# A minibinder against a *Litorimonas cladophorae* hydroxylase domain

The surface covered by this binder consisted of an exposed loop, rich in nonpolar side chains, and the short strands and loops beside it. It belonged to an aspartyl/asparaginyl/proline hydroxylase domain-containing protein from *Litorimonas cladophorae*. The binder had 63 residues and three helices. All structures and effects on binding described here were computed, and however plausible, none was measured.

Target sequence: MDPHVVDRVKLPLSYDAARLRAEYDAMGLHPYMFYSTVMLKLPHERKPEDPPTRSPYIMSLIEAFNQHTQVTLARLLRLEPGSEVRQHCDPMLGLEVPDSVVRLTIPIFGGENVTFYLNDTPVPMQAGECWYLKLSDQHRITHGGLEERVNLTIDMKPTQWVRDLIQDSYTAAQSHS

Starting binder: NLYEDVSEERMRAFAASLNEEYIDQNIDDAEQMLEATDGGGDYQIPTFIEILERVREQKRARR

Co-folded model of the target and the binder:
Amino acid sequence: MDPHVVDRVKLPLSYDAARLRAEYDAMGLHPYMFYSTVMLKLPHERKPEDPPTRSPYIMSLIEAFNQHTQVTLARLLRLEPGSEVRQHCDPMLGLEVPDSVVRLTIPIFGGENVTFYLNDTPVPMQAGECWYLKLSDQHRITHGGLEERVNLTIDMKPTQWVRDLIQDSYTAAQSHS
Amino acid sequence: NLYEDVSEERMRAFAASLNEEYIDQNIDDAEQMLEATDGGGDYQIPTFIEILERVREQKRARR
């Protein structure tokens, strides 16, 4: 796979958006304005004395990735209606970068009239899908909708397993287009 | 942004409604956004941080 060519791939992974939303609601997160980043405690960082997780579906989803690669970070990214994430890039998220990180994006809800632009082109993400996005390229988000937009992001080491997953998904998408 | 900018009055009302822990969490959120995007977040975020810090100091002074 030429990492300079592939900027977006929908992966063959699908999650129950209603369960994701229900777990998000159950977390009772703090109020915010504009944008909020909530760090999730990873399953392998939990200790026996910790209270039971309020998000077992999300934890099991993360643990499924841990079966094949090392998950290093998981976050909820929350964007308020009428706010924006202005154009920027995240250099360490390029697959060509040494010691890089793969960031997968799983929209949970709030996508109506929200547009994620990557390389000036909208990414048509739907709730419960899982996308690889080349976030080392320029991207921005606009929110013309009426409810908060929430995405789950999962960062992992760019092992051969995840590189193959991205490449195979890209190849499959080209065969059907 | 589809709507007019958020007024400083609305930011202050929001900050005033928060306990100190939530103010700290909002400052952390806003600072993480500025760091992660190299200043690419909503342009109102620096003003929001200043307002949050000011309200936090006001609440601490009243204790």

In the starting model, binder helices 1 and 3 met target Met33 and Phe34. Helix 2 ran from target His30 past Tyr35–Thr37 to His88, and the glycine-rich loop after it lay along target Ser83–Arg86. A script chose the mutations, all in the binder. Each variant was made from the best design so far, called the parent sequence, and compared with it.

## Around the target's His30–Thr37 stretch

D29Q changed an aspartate in helix 2 that hydrogen-bonded to target His30, Ser36 and the backbone of Thr37, and also rested against Ser36. The variant ranked far worse. Gln29 still bonded to His30 and Ser36, and a few contacts appeared elsewhere, but the bond to the Thr37 backbone was gone. Glutamine may have been too long for a position so close to the target strand.

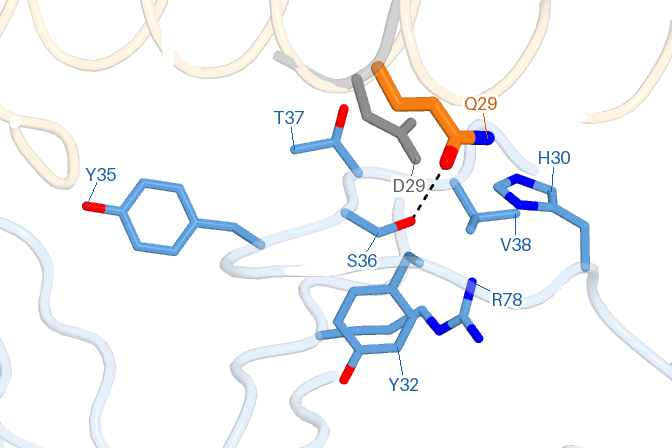
D29Q near target His30, Ser36 and Thr37, with the old side chain in gray, the new one in orange and target residues in blue. The close-ups each come from a single predicted structure, whose polar contacts are dashed; the text goes by what most predictions agree on, which may be fewer bonds.

M11Q replaced a helix 1 methionine that lay against target Phe34. Predicted binding was weaker. Gln11 touched both Met33 and Phe34 of the target, so reach was not lacking. More likely, a polar amide was a poor partner for these greasy side chains, since burying it costs hydrogen bonds to water.

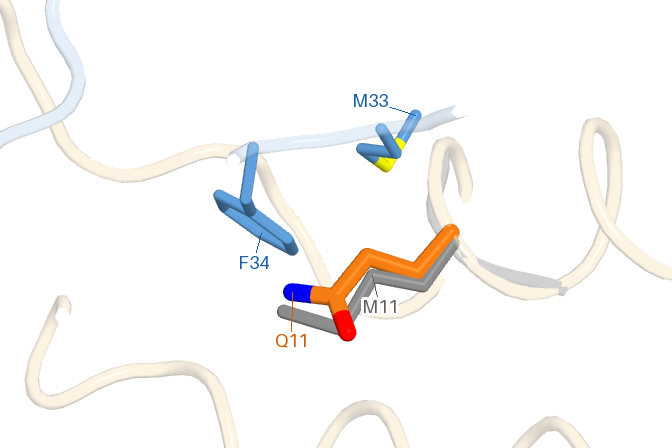
M11Q beside target Met33 and Phe34.

F14A and Q25E came together. Binder Phe14 had covered target Pro31, Tyr32 and Met33, while Gln25 leaned on target His30. This was a much poorer predicted binder, and the model could not place it reliably. Losing a large ring from a nonpolar contact is a plausible cause, although the new charge near His30 may have contributed.

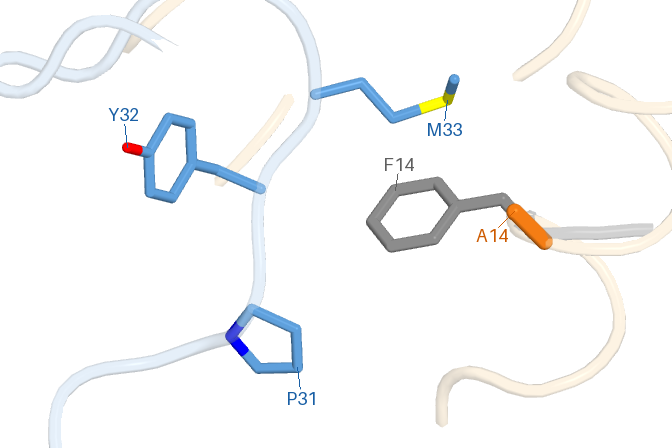
F14A with target Pro31, Tyr32 and Met33, the variant overlaid on the parent's pose.

The next variant combined D42R and F48H. Asp42, in the binder's loop, had touched target Phe34 and hydrogen-bonded to Ser83; Phe48, in helix 3, sat on target Met33 and Phe34. Predicted binding was reduced. Arg42 found no lasting partner, and binder Gly41 lost its bond to target Arg86. His48 kept the old contacts with a more polar ring. Either the disturbed loop or the added polarity could have accounted for the decline.

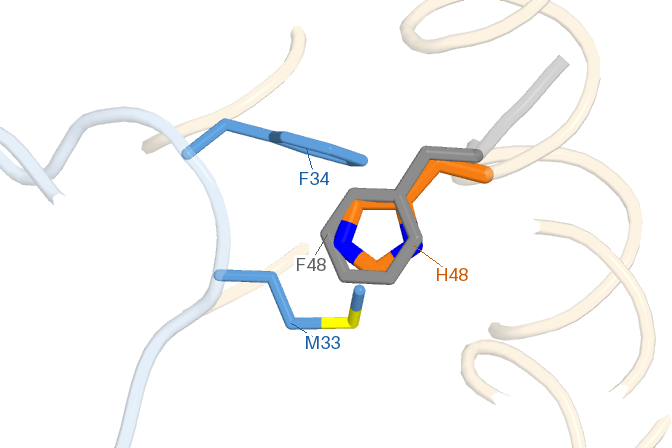
F48H next to target Met33 and Phe34.

## The loop after helix 2 and the flanking helices

Y43P altered a loop tyrosine that only grazed target Arg86. The variant ranked better and became the parent sequence. Pro43 made just light contact with target Glu84 and Arg86, which did not explain the gain. Because proline restricts backbone rotation, it may have helped hold this flexible loop in a shape suited to the target.

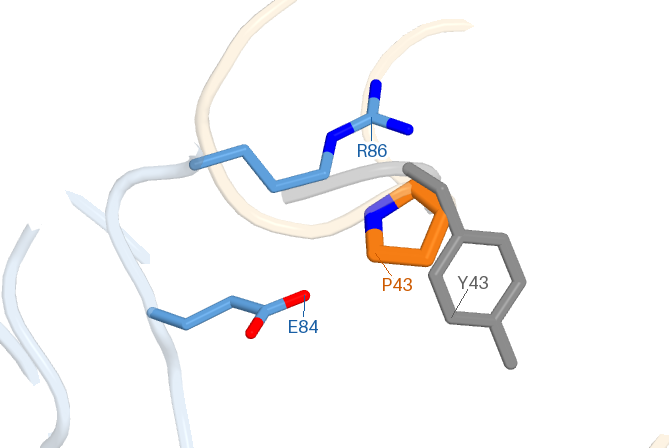
Y43P alongside target Glu84 and Arg86.

R10M, F14Y and N26D were introduced at once. Binder Arg10 had contacted target Met33 and formed a salt bridge with Glu80, Phe14 covered target Pro31–Met33, and Asn26 hydrogen-bonded to the backbone of target Pro31. Predicted binding was much weaker, and the binder adopted a different pose. Met10 now met target Leu42, Glu45 and Leu73. Tyr14 bonded to target Thr37 and lay on Met39, Leu73 and Arg75, while Asp26 hardly reached Thr37. Aspartate cannot donate a hydrogen bond to a backbone carbonyl as asparagine can, but any of the mutations could have unsettled the original pose.

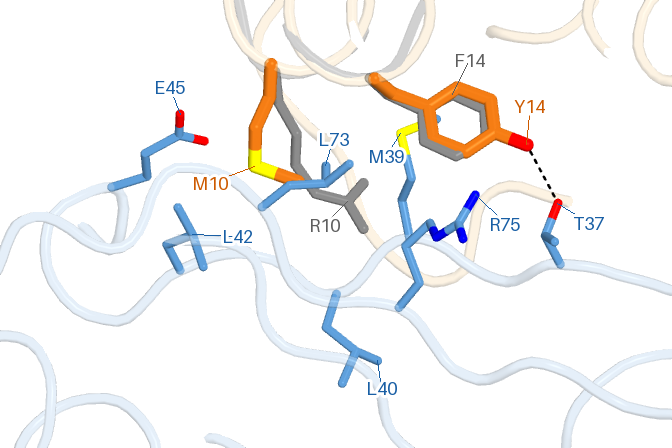
F14Y and R10M near target Thr37, Met39, Leu42, Glu45, Leu73 and Arg75, with the old binder overlaid on the new pose.

F48V, on its own, shortened the side chain that sat on target Met33 and Phe34. The result was inferior by the score. Val48 made no consistent contact with the target, and binder Asp29, Gly41 and Gln44 each lost an interaction, although binder Tyr3 picked up target Tyr35. Valine was apparently too short to reach the patch, and the neighbouring interface seemed to loosen with it.

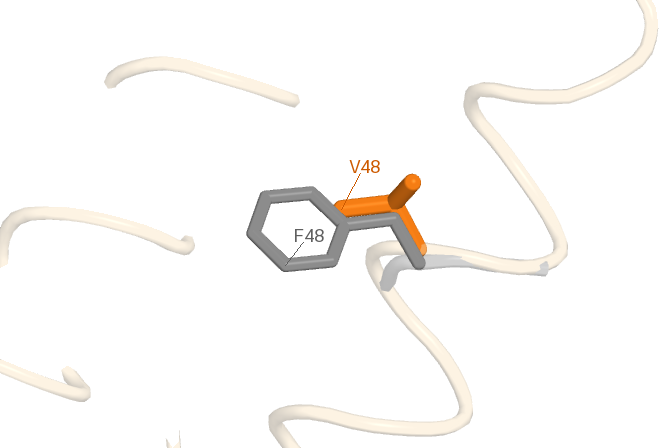
F48V, with the old binder overlaid on the new pose and no target residue near enough to draw.

F14V, Q25E and Q32M changed the binder's ring over target Pro31–Met33, its glutamine against His30, and another glutamine that brushed target Thr37. The variant ranked far worse, with no dependable pose. Every variant that replaced Phe14 had fared badly, suggesting a need for a large, wholly nonpolar ring. Each also carried other mutations, however, and Q25E accompanied both of the smaller replacements.

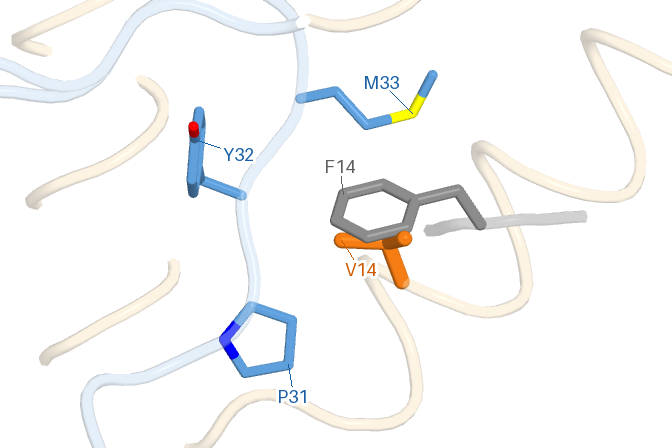
F14V beside target Pro31, Tyr32 and Met33.

## Helix 2 along the target strands

A36E was paired with I51V. Binder Ala36 had been at the fringe of target His88 and Asp90, and Ile51 in helix 3 had no regular contact with the target. Predicted binding was improved, and both mutations were carried forward. Glu36 formed a salt bridge with target Arg75, and binder Pro43 settled against Arg86. Val51 remained out of contact. The new charge pair is the likelier explanation, though the mutations were not tested separately.

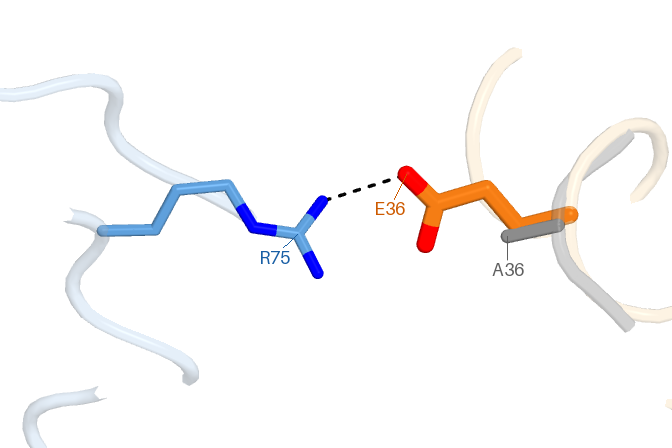
A36E with target Arg75.

S7E, D29S and Q32M followed. Binder Ser7 had no stable target partner, Asp29 bonded to target His30, Ser36 and the Thr37 backbone, and Gln32 skimmed target Thr37 and Arg75. This variant was a better predicted binder and took over as the parent sequence. Glu7 stayed clear of the target. Ser29 kept the backbone bond to Thr37 and still rested on Ser36, while binder Gln25 took up hydrogen bonding to His30. Met32 lay across target Thr37 and Met39.

Together with D29Q, this suggested that position 29 suited a short polar residue able to bond to the strand backbone. Methionine probably added useful nonpolar contact, and its earlier poor showing had come alongside F14V and Q25E. None of these mutations could be credited alone.

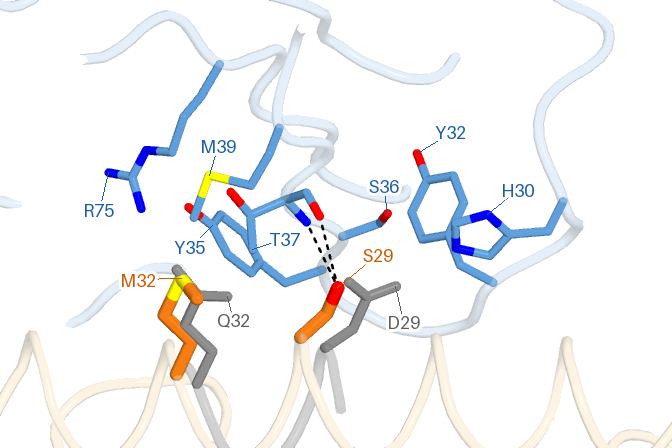
D29S and Q32M near target His30, Ser36, Thr37 and Met39.

## The glycine loop and helix 3

M33L and G41A were made together. The binder's Met33 had nestled against target Tyr35 and Val85, and the backbone of Gly41 bonded to target Arg86. The pair ranked worse. Leu33 retained the methionine's partners, but Ala41 lost the hydrogen bond, and binder Asp42 let go of target Ser83. The damage thus appeared to lie in the loop, where even a methyl group may have disfavored the backbone shape that glycine allowed.

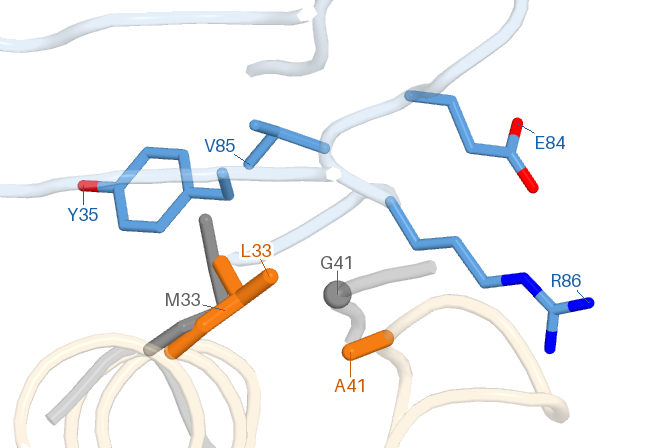
M33L and G41A among target Tyr35, Glu84, Val85 and Arg86.

G40D and Q44I replaced a glycine that made a backbone-to-backbone hydrogen bond with target Arg86 and a helix 3 glutamine that touched target Phe34. Predicted binding was reduced. Ile44 still met Phe34, but Asp40 scarcely contacted Arg86 despite their opposite charges. Binder Gly39 also lost its bond to Arg86, and binder Met33 and Asp42 slipped off target Val85 and Phe34, respectively. The loop's shape probably mattered more than a possible charge pair.

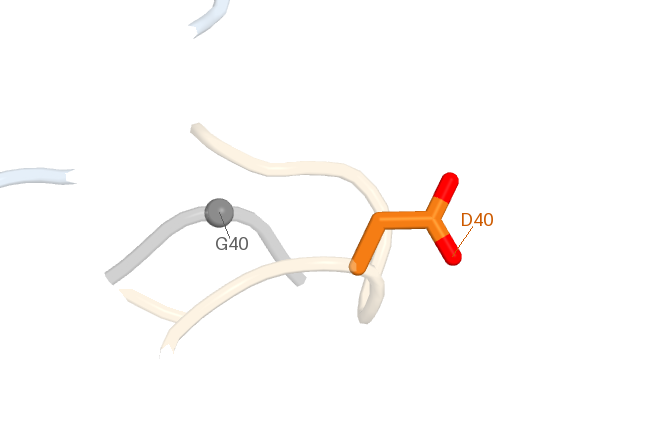
G40D, with the old binder overlaid on the new pose and no target residue within drawing range.

F48L put an aliphatic side chain in place of the ring on target Met33 and Phe34. It was a poorer predicted binder. Leu48 reached both residues, although binder Asn26 lost a bond to the backbone of target Met33. With histidine and valine also having fallen short, the site seemed to favor phenylalanine's combination of size, flatness and nonpolar character.

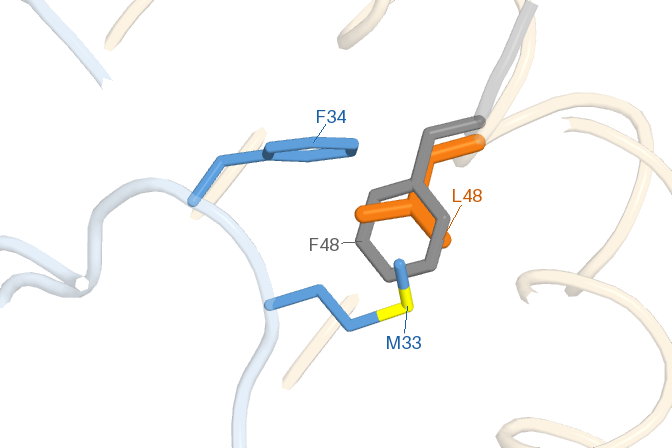
F48L against target Met33 and Phe34.

M32Y, G41W and F48L affected the binder's methionine on target Thr37 and Met39, a glycine bonded to Arg86, and the ring on target Met33 and Phe34. The variant was far inferior by the score, and no trustworthy pose emerged. F48L had been unfavorable alone; the larger drop here may have reflected crowding by tyrosine, distortion of the loop by tryptophan, or both.

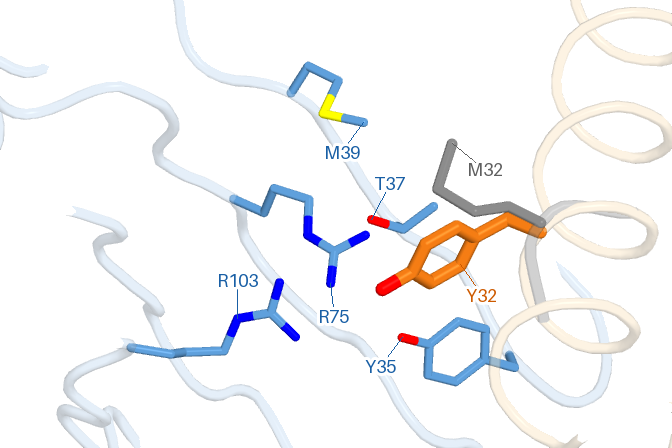
M32Y near target Thr37, Met39 and Arg75, the variant overlaid on the parent's pose.

## Contacts with the target's arginines

R10Q, E36Y and I45L formed the next variant. Binder Arg10 by then only brushed target Met33, Phe34 and Glu80, Glu36 paired with target Arg75, and Ile45 rested on target Phe34. Predicted binding was much weaker, and the pose shifted. Gln10 and Leu45 held no steady contacts, and Tyr36 merely grazed target Arg54. The binder also lost its contact with target Met39 and loop hydrogen bonds to Ser83 and Arg86. Removing the salt bridge probably contributed, but its share could not be separated.

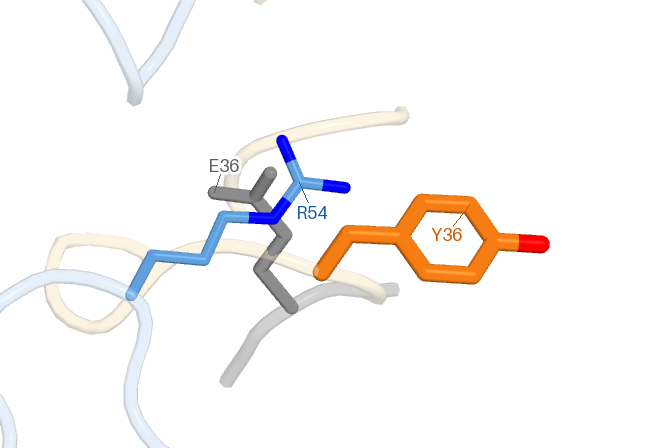
E36Y near target Arg54, with the old binder overlaid on the new pose.

G39S added a small side chain to a glycine whose backbone bonded to target Arg86. The variant ranked worse. Ser39 did not engage the target, and the bond from neighbouring Gly40 to Arg86 disappeared too, as did binder Asp42's contact with target Phe34 and Asn26's bond to target Met33. This single mutation gave the clearest sign that the loop depended on glycine, probably for backbone angles that other residues adopt less readily.

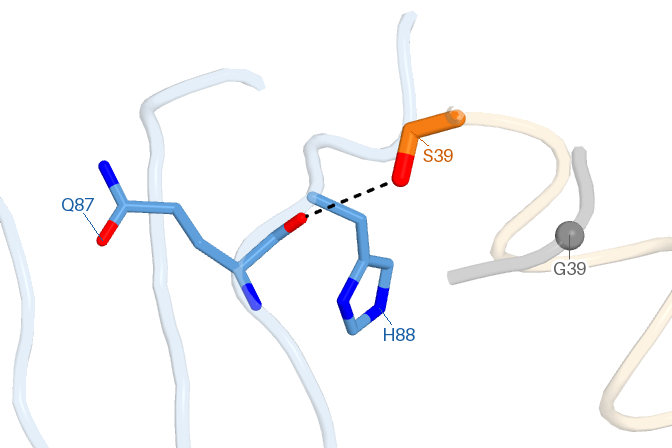
G39S near target Gln87 and His88, with the old binder overlaid on the new pose.

M32A and E36A trimmed the binder side chains that lay on target Thr37 and Met39 and paired with Arg75. Predicted binding was weaker. Ala32 no longer reached the target, and Ala36 only skirted target His88 and Cys89. This supported the value of the two longer side chains together, without showing which mattered more.

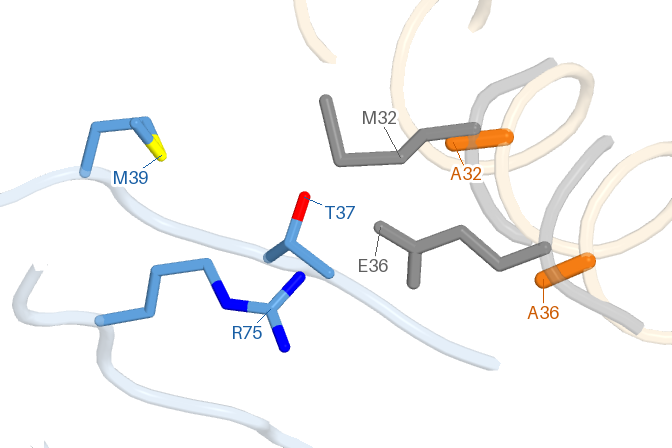
E36A and M32A with target Thr37, Met39 and Arg75.

## The resulting design

The best design carried S7E, D29S, Q32M, A36E, Y43P and I51V. It ranked far better than the starting binder, and its interface was predicted with confidence.

Final binder: NLYEDVEEERMRAFAASLNEEYIDQNIDSAEMMLEETDGGGDPQIPTFIEVLERVREQKRARR

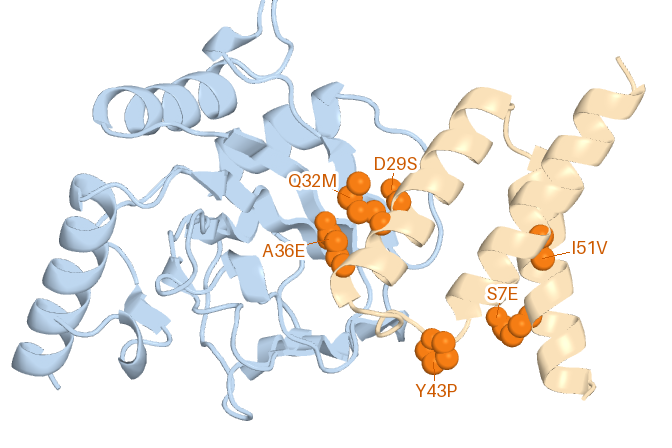
The final complex, with the target in pale blue, the binder in pale orange and side chains that differ from the start as orange spheres.

## What this target wants from a binder

The predictions favored nonpolar cover for the target's Pro31–Phe34 loop: phenylalanine at binder position 48, methionine at 11 and, on less direct evidence, phenylalanine at 14. Smaller or more polar replacements accompanied weaker predicted binding, even when contacts survived.

Along helix 2, they favored a short polar residue at 29 for the backbone of target Thr37, methionine at 32 for Thr37 and Met39, and glutamate at 36 for Arg75, although the gains came from combined mutations. Binder Gln25 and Asn26 supplied hydrogen bonds to target His30 and the nearby backbone, and variants that made either acidic, always with other changes, ranked far worse.

At target Ser83–Arg86, the predictions favored a close backbone fit, with glycines at binder positions 39–41, aspartate at 42 and proline at 43. The changes to avoid, by these predictions, were adding side chains to those glycines, putting a longer residue such as glutamine at 29, and giving up the phenylalanine rings.